The target is the phosphonate metabolism protein/1,5-bisphosphokinase (PRPP-forming) PhnN, from an unclassified Hyphomicrobium.

Target sequence: MTNTAEHTPHQSLSPGLLVLLAGAEARGKDLLIAQARRRYAGDPRLEFPARLQTRQSAHDSEHIGVPRRVFRDIERAQGFAVSWQHADADHGLTAGALEALDAGRIVVIAVPPAAIDRFRAIWPNVEVIPLASDVDAARPGSQRTPHASAVRHSGDIADAVRRFNRVLDTLAARQFSSARV

Starting nanobody, numbered sequentially along the chain: QVQLQESGGGLVQAGGSLRLSCAASEHSFNIRTGGWFRQAPGKEREFVAAITLSIGLTYYADSVKGRFTISRDNAKRTQYLQMSSLKPEDTAVYYCAAQDKNYLGEDPSDYDYWGQGTQVTVSS

Co-folded model of the target and the binder:
């Protein structure tokens, strides 16, 4: 099993930053990730990897669908950095994302709140950006809200986009503040 | 309309190597997944390999794992199947396939576009 991705030349860097956009429902998360992928296209500091899932994907770039047999083969080959179950499907982030993190880059991924601890278990430098609405506030698994300023509205998508992108700009500036290389 | 054209088939001795190419027409901007299938006489068309455009994730049928490599060149709208350690049971017509979904499907019905096929014959 092979995965090919672009790689920044090796440098002596700080650990990369794993950014988790965490929300119980997929609708707002996928929209925010899709627009950020476009906004930061060509920016070498950030990577927006697709998530694998055992559902047949639609015409979006945020997910890669795989048959369940394929998913299990990837698992056996230790091809996932993290995998989790949600809504009767298996999900995963490929191990290639660890290379970007080792290179000091920012990896941004949307996850359900219940998966956050799995990511913290494999990487120490994690920033969680909660995405909540009044419906999401009844969250059985989202008990941590480390930064409330990034997420308030799923009903005003333009405002959510501006807030999310502002957080990403701040995190990127912080992560690369000493990088006059 | 997407059109796919294979090349590189032929006759090769067992243990040999062959590289297949599949060029896509100018309308390939909707394509998200490429694949290769093969069909031996009297058998169903079977999955060989697939690759996603977004991250280059690959998947292989068990029968070819470790011997075949799928790859692509986005700038040339071309995908490749490098075959090595070929066996007589690899003899088949090989078909390039593509689809507009981000799905590593193993079923021919998952794929929307097909080439005409190229014959690969592996002699003992």
């Amino acid at each position: 099993m092979t995965n090919t991705a672009e790689h920044t030349p090796h440098q002596s860097l700080s650990p990369g930053l794993l950014v988790l956009l965490a929300g119980a429902e997929a609708r707002g998360k996928d929209l925010l990730i899709a627009q950020a992928r476009r906004r930061y296209a060509g920016d070498p500091r950030l990577e927006f990897p697709a998530r694998l899932q055992t559902r047949q994907s639609a015409h979006d770039s945020e997910h890669i669908g795989v048959p369940r047999r394929v998913f299990r083969d990837i698992e056996r080959a230790q091809g996932f950095a993290v995998s989790w179950q949600h809504a009767d499907a298996d999900h995963g982030l490929t191990a290639g994302a660890l290379e970007a993190l080792d290179a000091g880059r920012i990896v941004v991924i949307a996850v359900p709140p219940a998966a956050i601890d799995r990511f913290r278990a494999i990487w120490p430098n994690v920033e969680v950006i909660p995405l909540a609405s009044d419906v999401d506030a009844a969250r059985p698994g989202s008990q941590r809200t480390p930064h409330a300023s990034a997420v308030r509205h799923s009903g005003d998508i333009a405002d959510a986009v501006r807030r999310f992108n502002r957080v990403l700009d701040t995190l990127a500036a912080r992560q690369f503040s000493s990088a006059r290389v | 309309q997407v059109q796919l054209q294979e090349s590189g088939g032929g006759l090769v001795q067992a243990g040999g190597s062959l590289r297949l190419s599949c060029a896509a027409s100018e309308h390939s901007f909707n394509i998200r997944t490429g694949g290769w299938f093969r069909q031996a006489p009297g058998k169903e068309r079977e999955f060989v390999a697939a690759i996603t455009l977004s991250i280059g994730l690959t998947y292989y049928a068990d029968s070819v794992k470790g011997r075949f490599t799928i790859s692509r060149d986005n700038a040339k709208r071309t995908q490749y199947l490098q075959m090595s350690s070929l066996k007589p049971e690899d003899t088949a017509v090989y078909y390039c396939a593509a689809q507009d979904k981000n799905y590593l499907g193993e079923d021919p019905s998952d794929y929307d576009y097909w080439g005409q096929g190229t014959q690969v014959t592996v002699s003992s």

All structures here are predictions, and every statement about binding is computed from them rather than measured.

The first step makes the replacements T33V in the binder's CDR1 and K101R in CDR3. T33 has no lasting contact with the target, while K101 rests against target H59. Predicted affinity increases, and this design becomes the current lead. V33 also stays clear of the target, and R101 only grazes its S57, A58 and H59, so the contacts do not explain the gain.

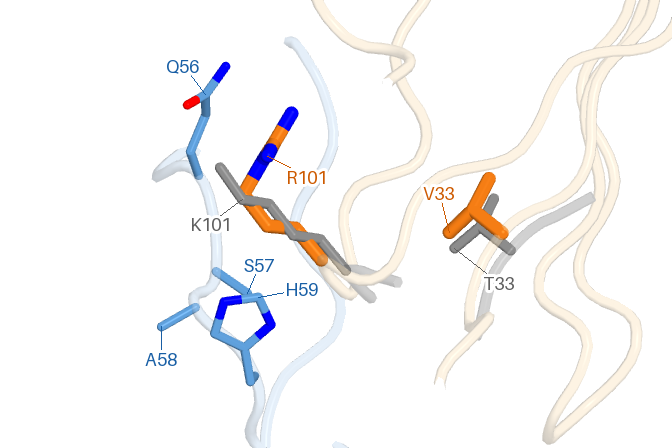
K101R and T33V near target Q56, S57, A58 and H59, with old side chains in gray, new ones in orange and target residues in blue. The close-ups each come from a single predicted structure, whose polar contacts are dashed; only those that persist from model to model count as bonds in the text.

The next step changes CDR3 through N102D, Y103W, L104R and D110G. N102 hydrogen-bonds to the target backbone at A58, D60, H63 and G65 and touches I64. Y103 lies across target Q56, G65, V66 and P67, L104 pairs its backbone with G65 and touches V66, and D110 brushes Q56. The modelled interaction gets far weaker, and the lead is kept. No reliable binding arrangement emerges. Aspartate lacks asparagine's side-chain hydrogen-bond donor, a plausible liability beside backbone carbonyls, but any of the replacements could contribute.

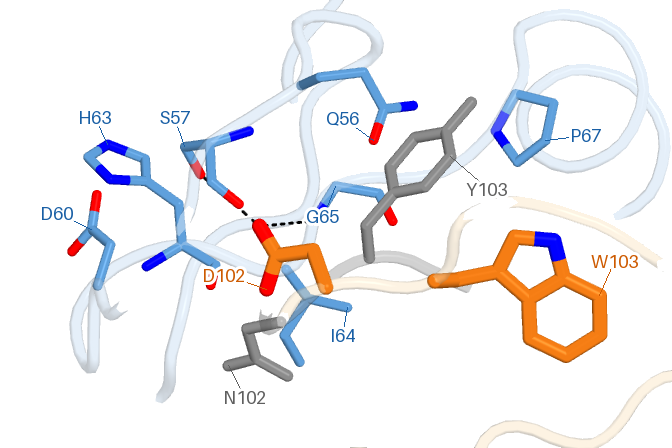
N102D and Y103W with target Q56, S57, D60, H63, I64, G65 and P67.

L57I in CDR2 comes with R101Q. Binder L57 sits against target L52, and R101 skims the S57–H59 stretch. Predicted affinity is about the same, so neither is adopted. I57 meets target I74 instead, while Q101 hydrogen-bonds to Q56 and touches A58. Elsewhere, binder Y59 loses its hold on target D73, and the salt bridge to target R69 passes from binder E106 to D62. Gains and losses may cancel.

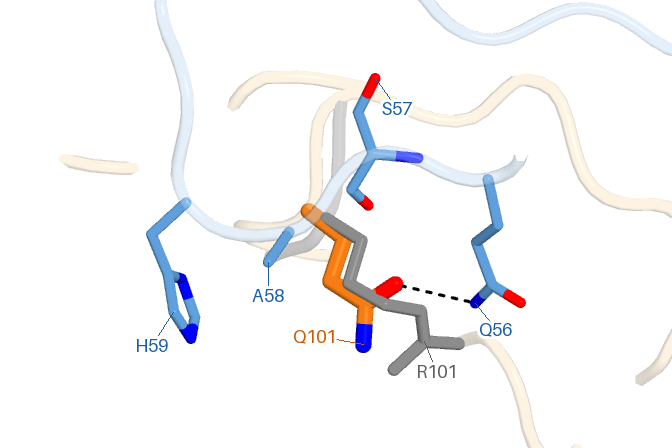
R101Q beside target Q56, S57, A58 and H59.

Another step combines R32K in CDR1 with Q99L, D100E and R101K in CDR3. Binder R32 hydrogen-bonds to the backbone of target H59 and D60, and both it and D100 lean on H59, to which D100 also makes a backbone hydrogen bond. Q99 has no steady partner, and R101 only light contact. The modelled interaction is essentially unchanged, and the lead stays. None of the new residues holds a contact, which suggests that the grip around target H59 is dispensable.

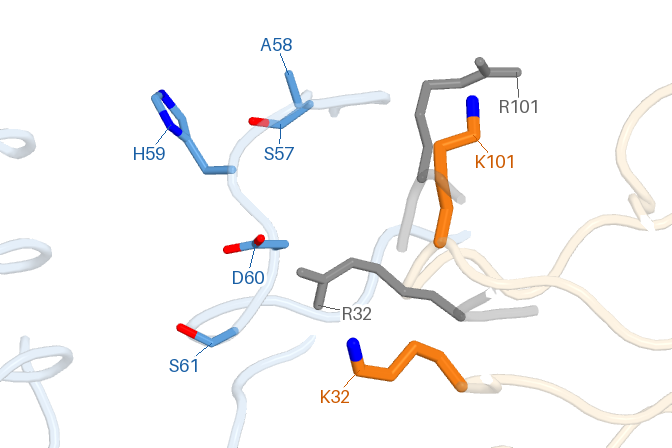
R101K and R32K near target residues S57 through S61.

T52I in CDR2 is paired with E106D in CDR3. Binder T52 just reaches target I64, and E106 forms a salt bridge with target R69. Predicted affinity holds level, and the pair is set aside. I52 settles against I64, and D106 keeps the salt bridge while touching V70, although binder L104 loses contact with target V66. Either acidic side chain appears able to reach the arginine.

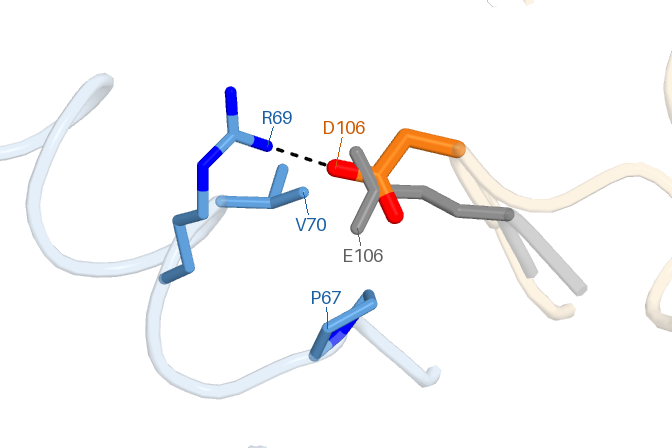
E106D with target P67, R69 and V70.

L57K and Y59F both alter CDR2. L57 contacts target L52, while Y59 lies against V70 and D73 on a target helix and hydrogen-bonds to R69 and D73. The pair is computed to be strongly unfavorable and is dropped. K57 leaves L52 and only brushes target I64 and T94. F59 keeps V70 but has no hydroxyl for the hydrogen bonds. Both the lost polar anchor and a charge placed by a hydrophobic patch are plausible causes.

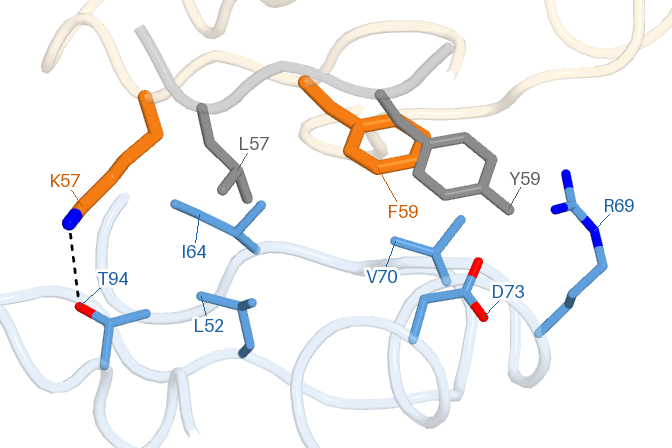
Y59F and L57K among target L52, I64, R69, V70, D73 and T94.

Y59F is then tried with Y103R. In the lead, Y59 bonds to the target helix and Y103 covers target Q56, G65, V66 and P67. Predicted affinity is much lower, so both tyrosines remain. F59 touches P67, R69 and V70 without hydrogen-bonding, and R103 retains only Q56 and G65. A flexible, charged chain is probably a poor substitute for a flat ring over valine and proline, though the missing hydroxyl at 59 may matter as well.

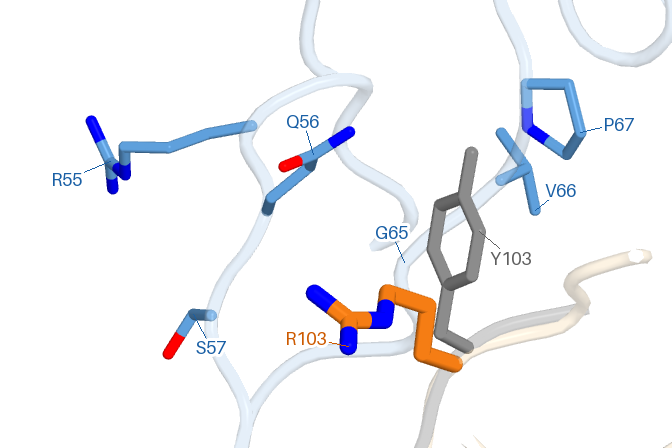
Y103R with target R55, Q56, S57, G65, V66 and P67.

The following step brings L57F, Y59S, Y103S and D110E. The old residues touch, respectively, target L52, the helix around D73, the Q56 and G65–P67 surface, and the edge of Q56. This combination is expected to hurt greatly and is not kept. There are new contacts: F57 spans target L52, I64 and T94, S103 hydrogen-bonds to the S57 backbone, and E110 bonds to Q56. Yet the serines give up D73, V66 and P67, so the additions apparently cannot repay the loss of the tyrosines.

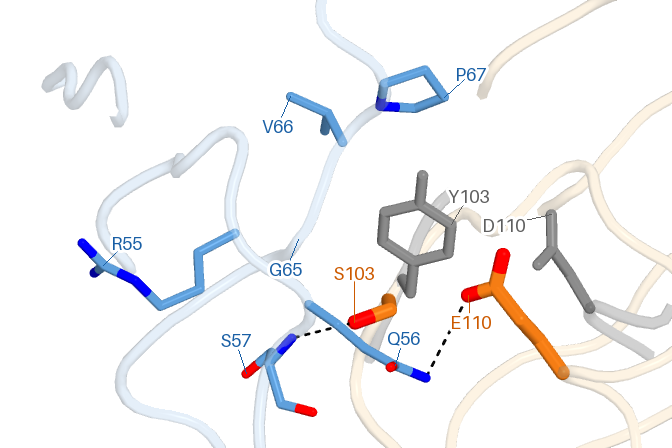
Y103S and D110E with target R55, Q56, S57, G65, V66 and P67.

N102V and L104N act on the part of CDR3 that pairs, backbone to backbone, with target G65. N102 also bonds to the target backbone at A58, D60 and H63 and touches I64, while L104 touches V66. Predicted affinity decreases sharply, leaving the lead in place. The binder can no longer be placed with confidence. Valine has no side-chain hydrogen bonds to offer, and asparagine puts a polar group by a hydrophobic one, so either could unsettle the pairing.

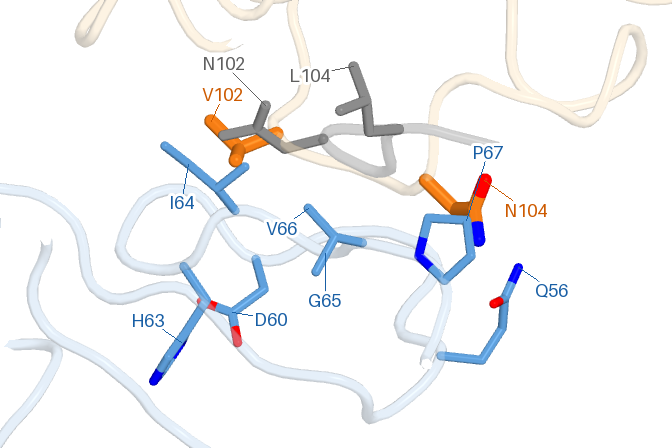
N102V and L104N with target Q56, D60 and H63 through P67.

R32F is combined with L104P. R32 engages target H59 and D60, and L104 engages G65 and V66. The modelled interaction becomes much weaker, and the design is discarded. Its position on the target is uncertain. Proline has no backbone NH and restricts the loop's shape, so it could break the pairing with G65. Since R32 lost its contacts earlier without evident cost, proline is the likelier cause, though a bulky F32 may interfere too.

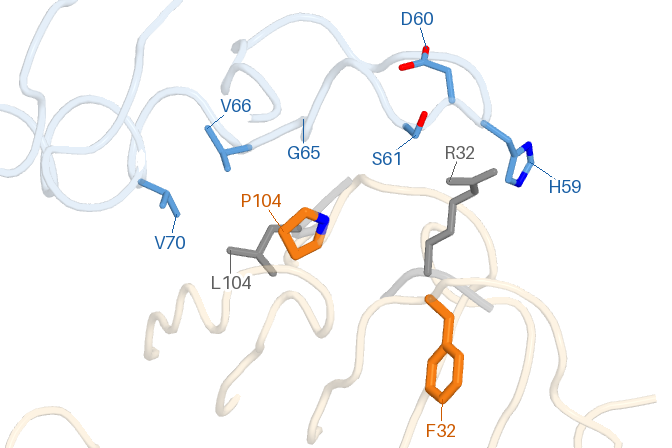
L104P and R32F with target H59, D60, S61, G65, V66 and V70.

The next replacements are T52V in CDR2 and D107E in CDR3. T52 makes glancing contact with target I64, and D107 has no steady partner. Together they are expected to help, and both enter the current lead. V52 rests on I64, E107 stays off the target, and binder L104 slips away from V66. Exchanging a hydroxyl for a methyl suits a hydrophobic neighbor, but isoleucine made the same contact without a net gain, so the credit is uncertain.

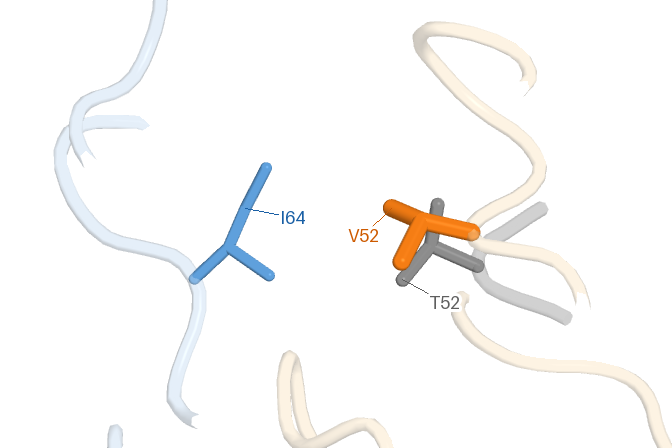
T52V beside target I64.

V52T is now tested with R101K. V52 touches target I64, and R101 skims Q56 through H59. Predicted affinity scarcely moves, and the lead retains V52 and R101. T52 also rests on I64 here, and K101 lies against H59. Undoing these earlier replacements at no evident cost cautions against crediting either one for the earlier gains.

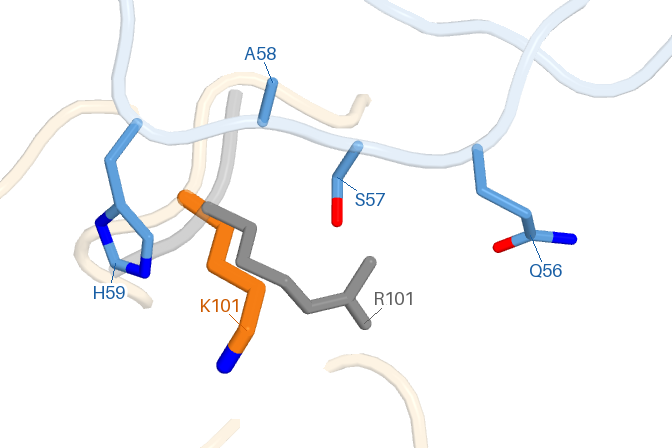
R101K with target Q56, S57, A58 and H59.

V52T is next paired with Y59W. V52 contacts target I64, while Y59 lies on V70 and D73 and hydrogen-bonds to D73. The result is computed to be unfavorable, and the lead is unchanged. T52 keeps I64, and W59 still covers V70 and D73, but the hydrogen bond is gone. Because V52T was tolerated in the preceding step, the likelier explanation is that tryptophan cannot put a donor where the tyrosine hydroxyl sits.

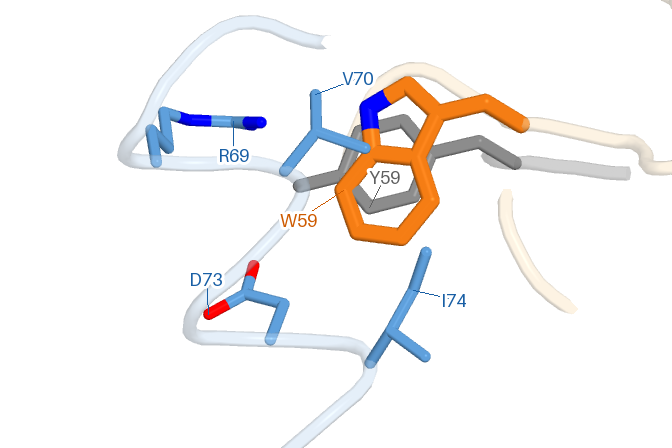
Y59W against target R69, V70, D73 and I74.

I55W in CDR2 comes with D100S. Binder I55 touches target I64, and D100 touches target H59. Predicted affinity is neither clearly higher nor lower, and the design is passed over. W55 spreads over target R37, P49, A50, E62 and I64 and hydrogen-bonds to the F48 backbone, and binder K65 gains a salt bridge to target D73. However, S100 makes no lasting contact, and binder N102 loses target H63 and I64. The broader footprint may be offset by a looser CDR3.

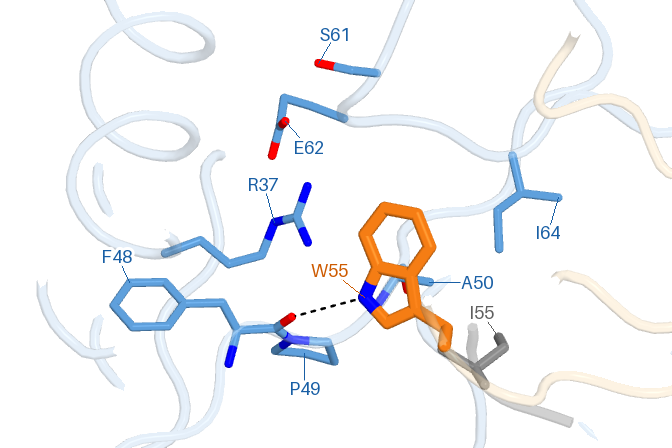
I55W among target R37, F48, P49, A50, S61, E62 and I64.

A further step makes N30G, R32K and G34S in CDR1 and Q99T in CDR3. Of the old residues, only R32 steadily touches the target, at H59 and D60. The modelled interaction gets stronger, and the whole set joins the current lead. None of the new residues holds a target contact, and binder N102 loses its bond to the H63 backbone. The contacts offer no explanation, though an indirect effect on loop shape is possible.

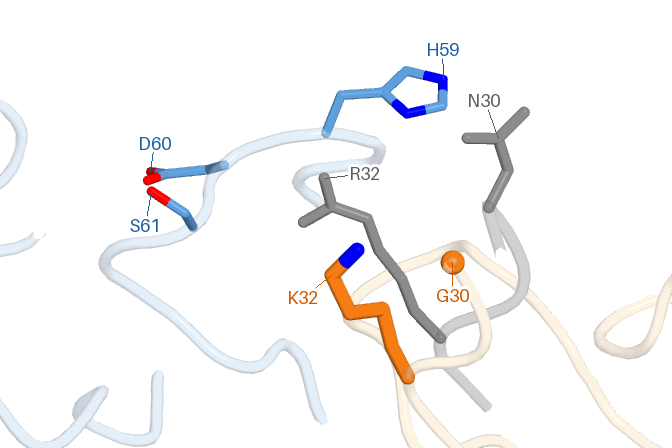
R32K and N30G near target H59, D60 and S61.

I55S, Y59R, R101L and Y103K are introduced together. I55 touches target I64, Y59 holds V70 and D73, R101 grazes A58, and Y103 covers Q56 and G65–P67. Predicted affinity falls steeply, and none is carried forward. No dependable model of the complex results. Shrinking a hydrophobic contact while exchanging both tyrosines for flexible cations probably removes too much of the fitted surface.

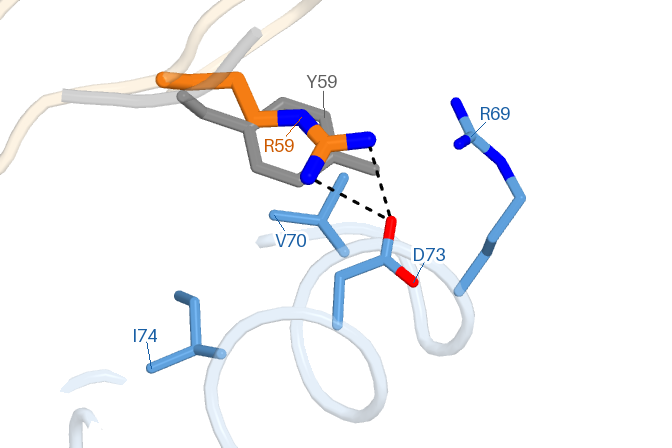
Y59R with target R69, V70, D73 and I74.

The best design overall carries N30G, R32K, T33V, G34S, T52V, Q99T, K101R and D107E. Its interface is modelled with confidence, and its predicted affinity is far higher than that of the start.

Final sequence: QVQLQESGGGLVQAGGSLRLSCAASEHSFGIKVSGWFRQAPGKEREFVAAIVLSIGLTYYADSVKGRFTISRDNAKRTQYLQMSSLKPEDTAVYYCAATDRNYLGEEPSDYDYWGQGTQVTVSS

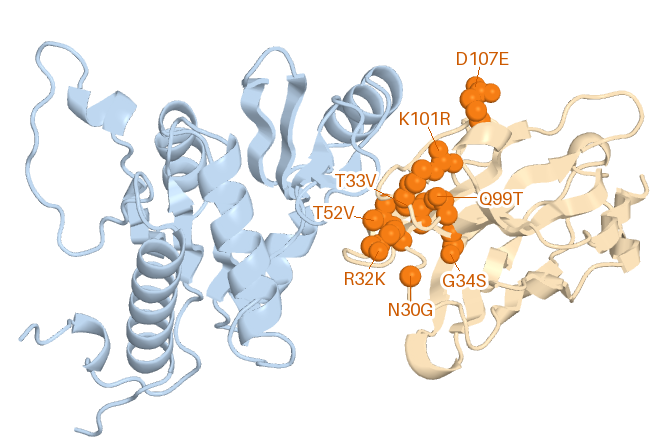
The final complex, with the target in pale blue, the binder in pale orange and side chains that differ from the start as orange spheres.

Against this target, the predictions favor an intact N102–Y103–L104 segment in the binder's CDR3. Asparagine at 102 bonds to the target backbone, the ring at 103 covers target Q56 and G65–P67, and the backbones of 102 and 104 pair with target G65. They also favor tyrosine at binder position 59, with its ring on target V70 and its hydroxyl toward D73. Every design that changes any of these positions has lower predicted affinity, although none changes one alone.

Around that core, the models support hydrophobic side chains at binder 55 and 57, facing target I64, L52 and I74. They accept valine, isoleucine or threonine at 52 and either acid at 106 opposite target R69. Positions 32, 100 and 101 are permissive, and extra contacts alone do not ensure a predicted gain. The predictions argue against losing the hydroxyl at 59, putting small or charged residues in place of either tyrosine, placing lysine at 57, and disturbing the backbone pairing with target G65, as proline at 104 is likely to do.